The target was a bacterial DUF4160 domain-containing protein.

Target sequence: MPTILNINGFRFVIWPSDHEPPHVHVFKGKGEAKVYIGSGEMAPSFVLIHDLTKREARQIWDIVAEHQNQLLNAWEGIHGNLDN

Starting minibinder sequence: LVGDVRRAFRRFDRAVRRGASVDRRSAALTVLISRLAALYDAYARGDSPRSKHLEQASFNLILTGESILRTPDAEARAAKESWYAREVRRFLS

Predicted starting complex, target first:
């Protein structure tokens, strides 16, 4: 499973998906989130938040926003190969 | 509460469209975020799937609005404000 980032106990994982906007899955303990990464003017957006506190969710959002380009590049590396 | 958000949105949207000063746009955005926070708190008290969906949508808008206030580059901020106005309008529709 390709872990892209591991920050503050959060694991950021990208796996194959062919019909959704670029997104990352985030895990901490039993907590899980799914976040559309966004791009440029488009901000990150939670699709799913499960067993995470508001504080943890805000931390996740800030990390995705700060690393947006890195996460988008990883997404393209994974999904560009699958299409071609 | 939705009415308060709509009024704050109209002020913000107008400021953005008319190219108002950064100070005026920031003041309008701050009020909009405040009204969204009140709405978020109301949705957070609900138990239905719809209430949880709206809680999450309003949470996303609050986080985004706060990030825009922290954006130092004027051109980047203006672009984000235009996109945000469209997203808030969609949320209110």
């Amino acid at each position: 499973m390709p872990t892209i980032l591991n920050i503050n106990g959060f694991r950021f994982v990208i796996w194959p998906s062919d019909h959704e906007p670029p997104h990352v899955h985030v895990f901490k303990g039993k907590g899980e989130a799914k976040v559309y990464i966004g791009s440029g003017e488009m901000a990150p957006s939670f699709v799913l938040i499960h067993d995470l506190t508001k504080r943890e969710a805000r931390q996740i959002w800030d990390i995705v926003a700060e690393h947006q380009n890195q996460l988008l590049n990883a997404w393209e590396g994974i999904h560009g190969n699958l299409d071609n | 509460l939705v009415g308060d958000v709509r009024r704050a949105f109209r002020r913000f949207d107008r400021a953005v469209r008319r190219g108002a000063s950064v100070d005026r746009r920031s003041a309008a955005l701050t009020v909009l975020i405040s009204r969204l926070a009140a709405l978020y708190d109301a949705y957070a008290r609900g138990d239905s799937p719809r209430s949880k969906h709206l809680e999450q949508a309003s949470f996303n808008l609050i986080l985004t609005g706060e990030s825009i206030l922290r954006t130092p580059d004027a051109e980047a901020r203006a672009a984000k404000e235009s996109w945000y106005a469209r997203e808030v309008r969609r949320f209110l529709s």

None of these binders was made or tested; all structures and binding effects are predictions.

## Leu63Ile

The first edit, Leu63Ile, altered a leucine in the binder's third helix that lay against target Phe46, Arg58 and Trp61. Once it was made, the binder was predicted to grip the target far more loosely than the starting design, which remained the current lead. No reliable bound arrangement emerged. Isoleucine matches leucine in size but branches nearer the backbone, so shape probably mattered here as well as hydrophobicity.

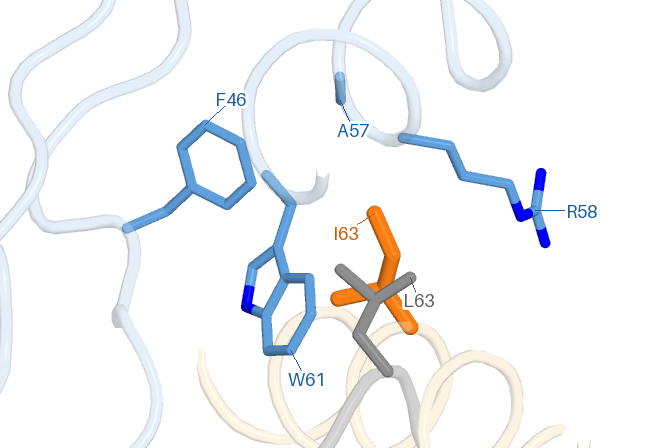
Leu63Ile, with the old side chain in gray, the new one in orange, and target Phe46, Ala57, Arg58 and Trp61 in blue. Dashes in these pictures mark polar contacts in a single prediction; the discussion ignores those that don't recur across predictions.

## Leu63Phe

Leu63Phe offered the same three target residues an aromatic ring in place of leucine. Under this edit, predicted binding was much worse, and leucine stayed. The binder again could not be placed with confidence, perhaps because the rigid ring was too large for the space.

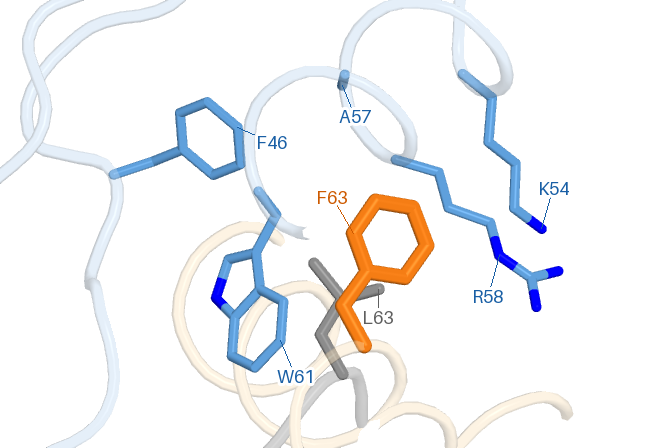
Leu63Phe beside target Phe46, Lys54, Ala57, Arg58 and Trp61.

## Ser67Gly

One helical turn along, Ser67Gly removed a binder side chain that rested on target Trp61. Its computed effect was to improve binding, and the variant became the current lead. Gly67 only grazed the tryptophan. Although glycine usually destabilizes a helix, losing the hydroxyl may have eased crowding or avoided burying a polar group against the indole ring.

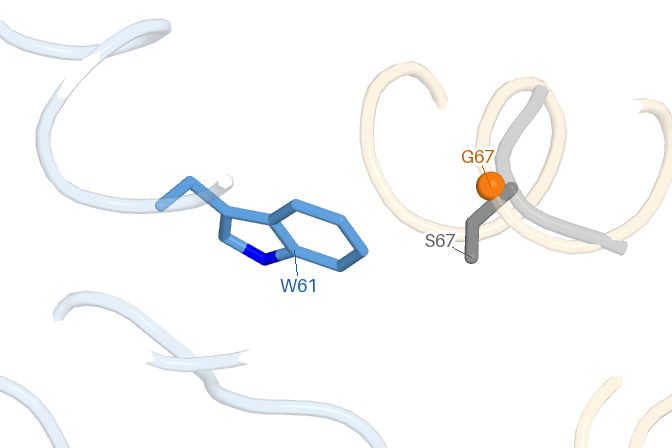
Ser67Gly beside target Trp61.

## Glu66Leu

Glu66Leu replaced a third-helix glutamate that formed a salt bridge with target Arg58. For this binder, the modeled association was strongly disfavored relative to the current lead, and the edit was dropped. Leu66 found no lasting contact, and the binder shifted on the target, suggesting that the charge pair had helped hold the helix in register.

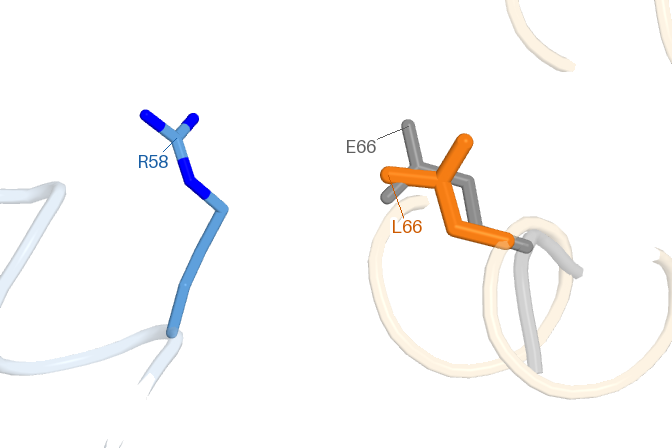
Glu66Leu beside target Arg58.

## Thr64Ala

Thr64Ala trimmed a third-helix residue that sat against target Ala43. As modeled, it appeared to enhance binding, and it joined Gly67 in the current lead. Ala64 made only light contact with target Ala43 and Trp61, and binder Asn60 lost its hydrogen bond to target Ser45. Contacts alone did not explain the gain; alanine's smaller size or greater helix propensity may have contributed.

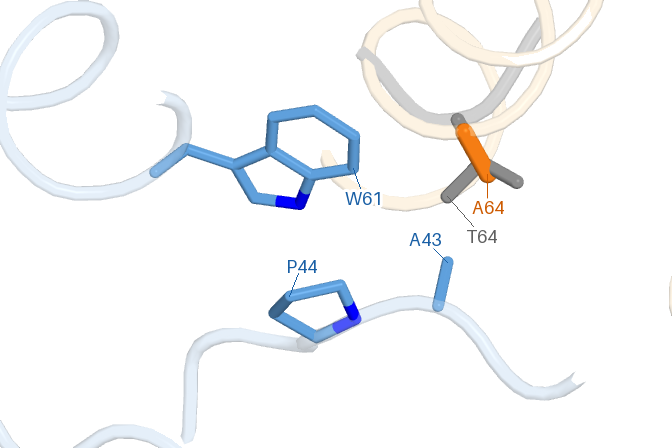
Thr64Ala beside target Ala43, Pro44 and Trp61.

## Phe12Leu

Phe12Leu changed a first-helix residue with no persistent target contact. With this edit made, the binder was expected to hold the target about as tightly as the current lead, which was retained. Leu12 also stayed out of the interface, the likely reason it mattered so little.

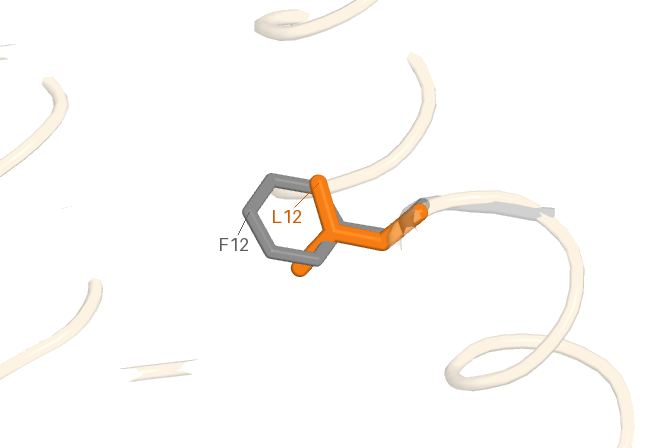
Phe12Leu, with no target residue near enough to be drawn.

## Leu63Asp, Ala64Gln and Ala79Leu

This variant combined Leu63Asp, at the contact with target Phe46, Arg58 and Trp61, with Ala64Gln, near target Ala43 and Trp61, and Ala79Leu, where the fourth helix brushed target Glu41. Under these edits, computed binding was far worse, and none was kept. No dependable pose was found. Burying a carboxylate against aromatic rings was a plausible cause, though the three effects could not be separated.

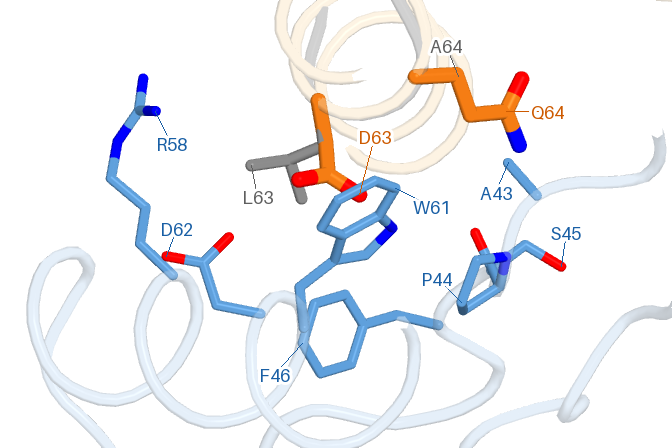
Leu63Asp and Ala64Gln laid onto the earlier design's pose, near target Ala43, Phe46, Arg58 and Trp61.

## Tyr40His, Ser58Thr and Ala78Ile

Tyr40His replaced a second-helix tyrosine that both hydrogen-bonded to target Lys54 and leaned against it. It came with Ser58Thr and Ala78Ile, at third- and fourth-helix positions lacking stable target contacts. What the variant did to predicted binding was improve it, and all three edits entered the current lead.

His40 kept the hydrogen bond without the packing, while Thr58 and Ile78 did not engage the target. Elsewhere, binder Glu55 gained a salt bridge with target Lys54, and binder Phe59 gained contact with target Arg58. The smaller ring may have let the lysine reach the glutamate, but no single edit could be credited.

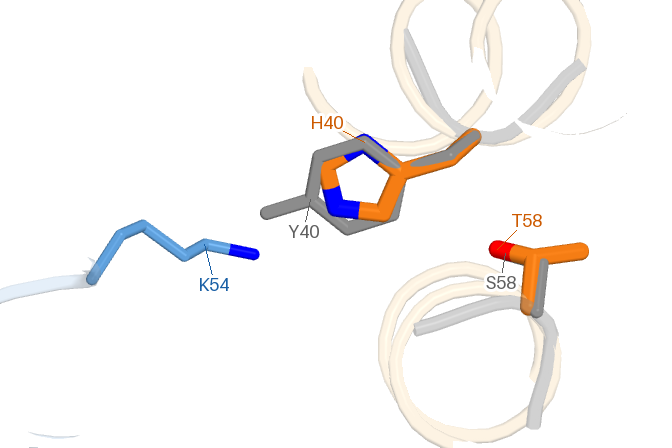
Tyr40His and Ser58Thr with target Lys54.

## Ala64Leu, Gly67Trp and Trp83His

Ala64Leu and Gly67Trp enlarged the two small binder residues near target Trp61, while Trp83His replaced a fourth-helix ring that covered target Glu41, Met42 and Ala43. For the binder carrying them, association was predicted to be heavily disfavored, so the current lead stood.

Trp67 lay against target Glu41, Ala43 and Trp61, Leu64 made only glancing contacts, and binder Gln56 gained packing against target Val47. However, His83 had no steady partner, and binder Lys80 lost target Glu41. The new contacts apparently could not make up for those lost by the fourth helix, and the added bulk may itself have interfered.

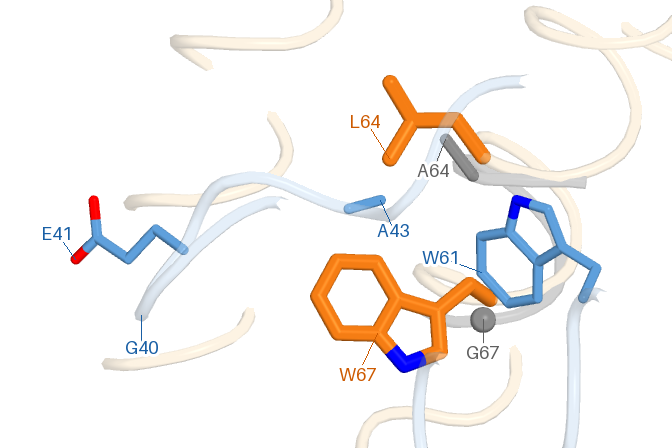
Gly67Trp and Ala64Leu beside target Gly40, Glu41, Ala43 and Trp61.

## Gln56Ile

Gln56Ile replaced a third-helix glutamine that touched target Phe46 and hydrogen-bonded to the strand backbone at Phe46 and Val47. In the model, the edit appeared to leave binding essentially unaffected, and it was not adopted. Ile56 kept the packing but lost the hydrogen bonds. These may have been worth little overall, since such bonds replace others made with water.

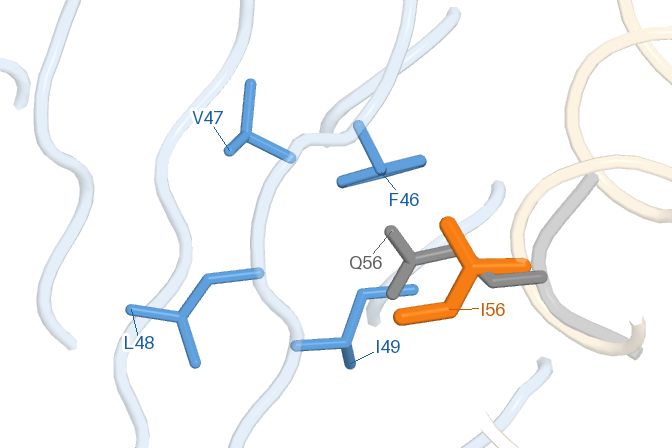
Gln56Ile beside target Phe46, Val47, Leu48 and Ile49.

## Leu63Asp, Ala79Gly and Lys80Asn

Leu63Asp, facing target Phe46, Arg58 and Trp61, was now combined with Ala79Gly and Lys80Asn, where the old residues respectively brushed and rested on target Glu41. Once these edits were made, the predicted grip was far looser than that of the current lead, and they were discarded. The bound arrangement was uncertain. Both variants containing Asp63 had fared badly, which implicated it without isolating it.

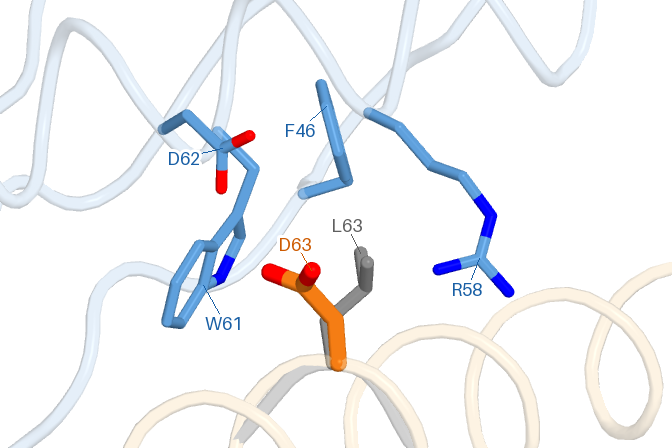
Leu63Asp laid onto the earlier design's pose, with target Phe46, Arg58, Trp61 and Asp62.

## Ala79Gly

Ala79Gly alone removed the binder methyl group near target Glu41. Under this edit, modeled binding was about the same, and alanine was retained. Gly79 still skimmed the glutamate. The preceding loss therefore probably arose from Leu63Asp, Lys80Asn or the combination.

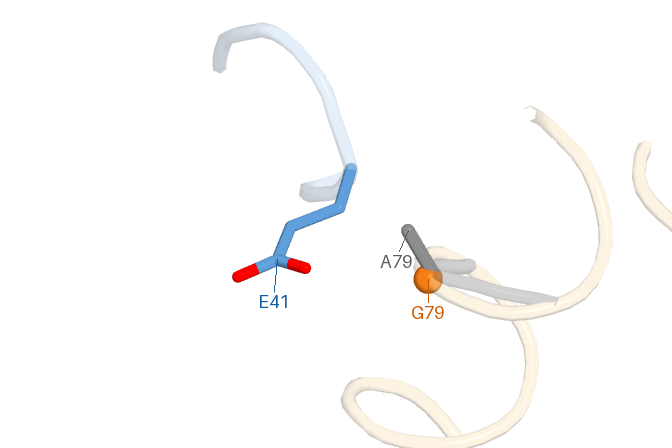
Ala79Gly beside target Glu41.

## Glu55Trp, Ile62Tyr and Leu63Tyr

Three aromatic residues entered the third helix: Glu55Trp at the salt bridge with target Lys54, Ile62Tyr at a faint contact with target Arg58, and Leu63Tyr opposite target Phe46, Arg58 and Trp61. Their computed effect was to reduce binding sharply, leaving the current lead in place. No trustworthy pose resulted. Crowding at binder position 63 would fit the phenylalanine result, but the lost charge pair or Tyr62 could also have contributed.

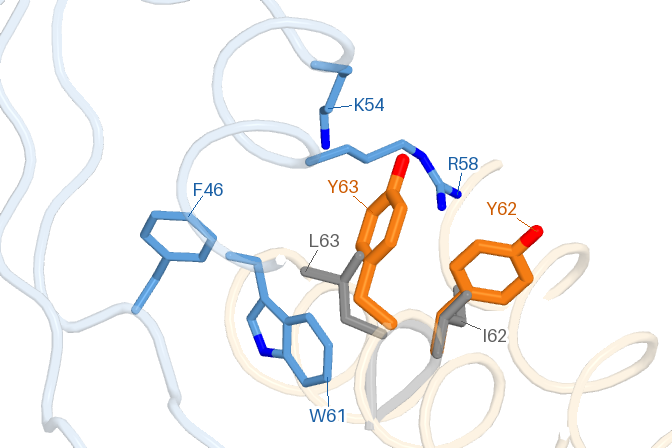
Leu63Tyr and Ile62Tyr laid onto the earlier design's pose, with target Phe46, Lys54, Arg58 and Trp61.

## Asn60Ser, Glu66Lys and Arg70Glu

Asn60Ser shortened a third-helix residue that lay along target Ser45 and Phe46 and hydrogen-bonded to the latter's backbone. Glu66Lys and Arg70Glu reversed the binder charges paired with target Arg58 and Asp62, respectively. For this variant, predicted association was greatly disfavored, and the edits were set aside. The binder could not be reliably positioned. Two attractions had probably become repulsions, and the share due to Ser60 remained unknown.

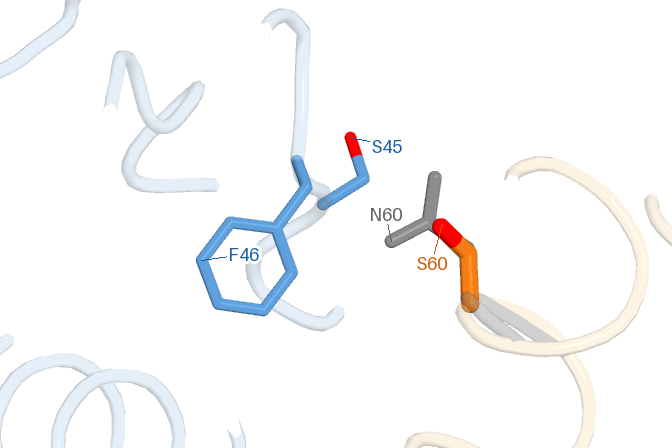
Asn60Ser laid onto the earlier design's pose, with target Ser45 and Phe46.

## Ala64Tyr

Ala64Tyr put a large ring where the binder's alanine lightly met target Ala43 and Trp61. As modeled, it appeared to impair binding severely, and alanine stayed. Tyr64 pressed against target Ala43 and hydrogen-bonded to the backbone of target Glu41, and binder Asn60 regained its bond to target Ser45. Binder Trp83, however, lost contact with Ala43. The tyrosine seemed to compete for surface that the tryptophan had used to better effect.

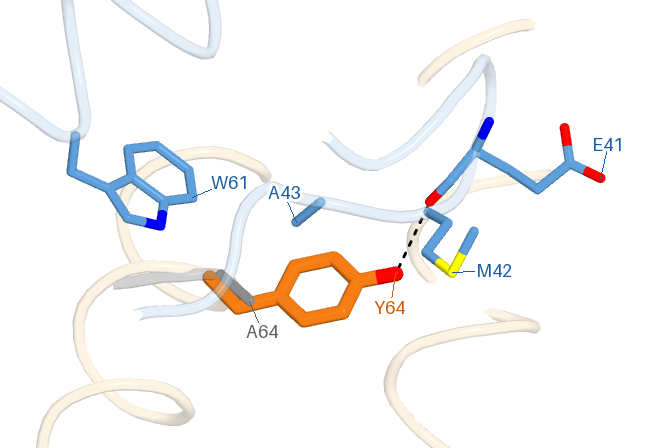
Ala64Tyr beside target Glu41, Met42, Ala43 and Trp61.

## Lys80Arg

Lys80Arg preserved the positive charge of a fourth-helix residue lying against target Glu41. With the edit made, the binder was expected to grip about as tightly as the current lead, which kept its lysine. Arg80 maintained the contact and added a hydrogen bond to the backbone of target Gly40, perhaps too exposed to water to add much.

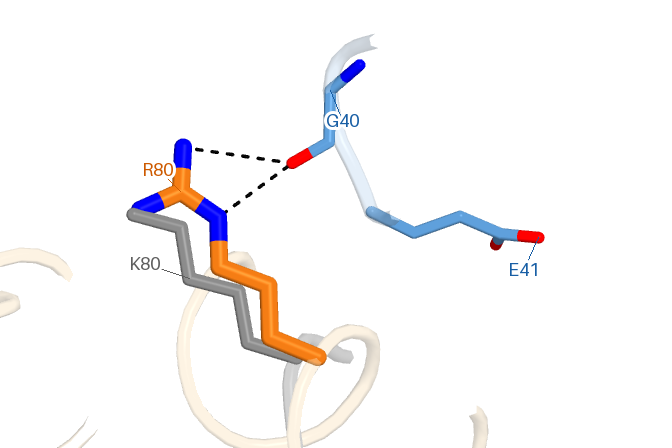
Lys80Arg beside target Gly40 and Glu41.

## Glu66Asp

Glu66Asp shortened the acidic binder side chain paired with target Arg58. Under this edit, predicted binding was essentially unchanged, and glutamate was retained. Asp66 preserved the salt bridge. Set beside Glu66Leu, this suggested that charge mattered more than length here.

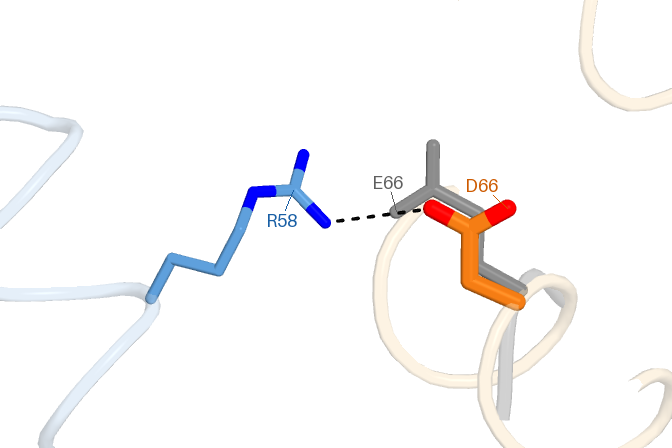
Glu66Asp beside target Arg58.

## The resulting design

The best design carried Tyr40His, Ser58Thr, Thr64Ala, Ser67Gly and Ala78Ile. It was predicted to bind far better than the starting design, through a confidently modeled interface.

Final sequence: LVGDVRRAFRRFDRAVRRGASVDRRSAALTVLISRLAALHDAYARGDSPRSKHLEQATFNLILAGEGILRTPDAEARIAKESWYAREVRRFLS

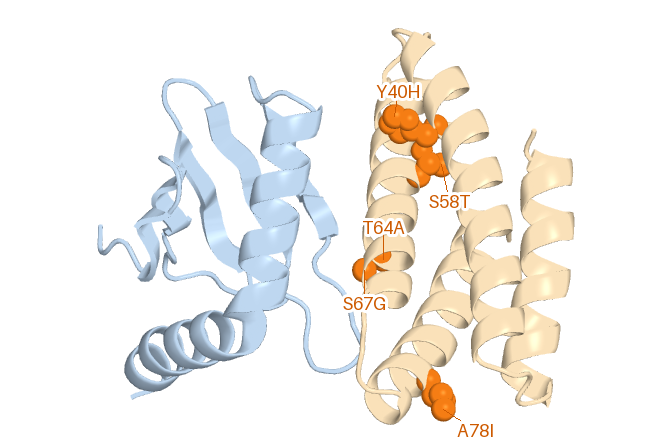
The whole final complex, with the target in pale blue, the binder in pale orange and the side chains that differ from the start as orange spheres.

The predictions favored a binder whose third helix set leucine at position 63 against target Phe46, Arg58 and Trp61. Beside it, Phe59, which was never varied, spanned target Phe46, Ile49, Lys54, Ala57 and Arg58. Complementary charges flanked this core: an acid of either length at binder position 66 for target Arg58, Arg70 for target Asp62, and Glu55 for target Lys54, which also hydrogen-bonded to binder His40. Of these pairings, only the first was probed alone. Binder Gln56 and Asn60 bonded to the target's strand backbone, although isoleucine served about as well at 56. On the fourth helix, Trp83 and either lysine or arginine at 80 met the target loop around Glu41.

The predictions also favored very small binder residues near target Ala43 and Trp61, with alanine at 64 and glycine at 67. They weighed against replacing Leu63, removing or reversing the paired charges, and adding bulk that cost Trp83 its contacts, even when that bulk made new contacts of its own.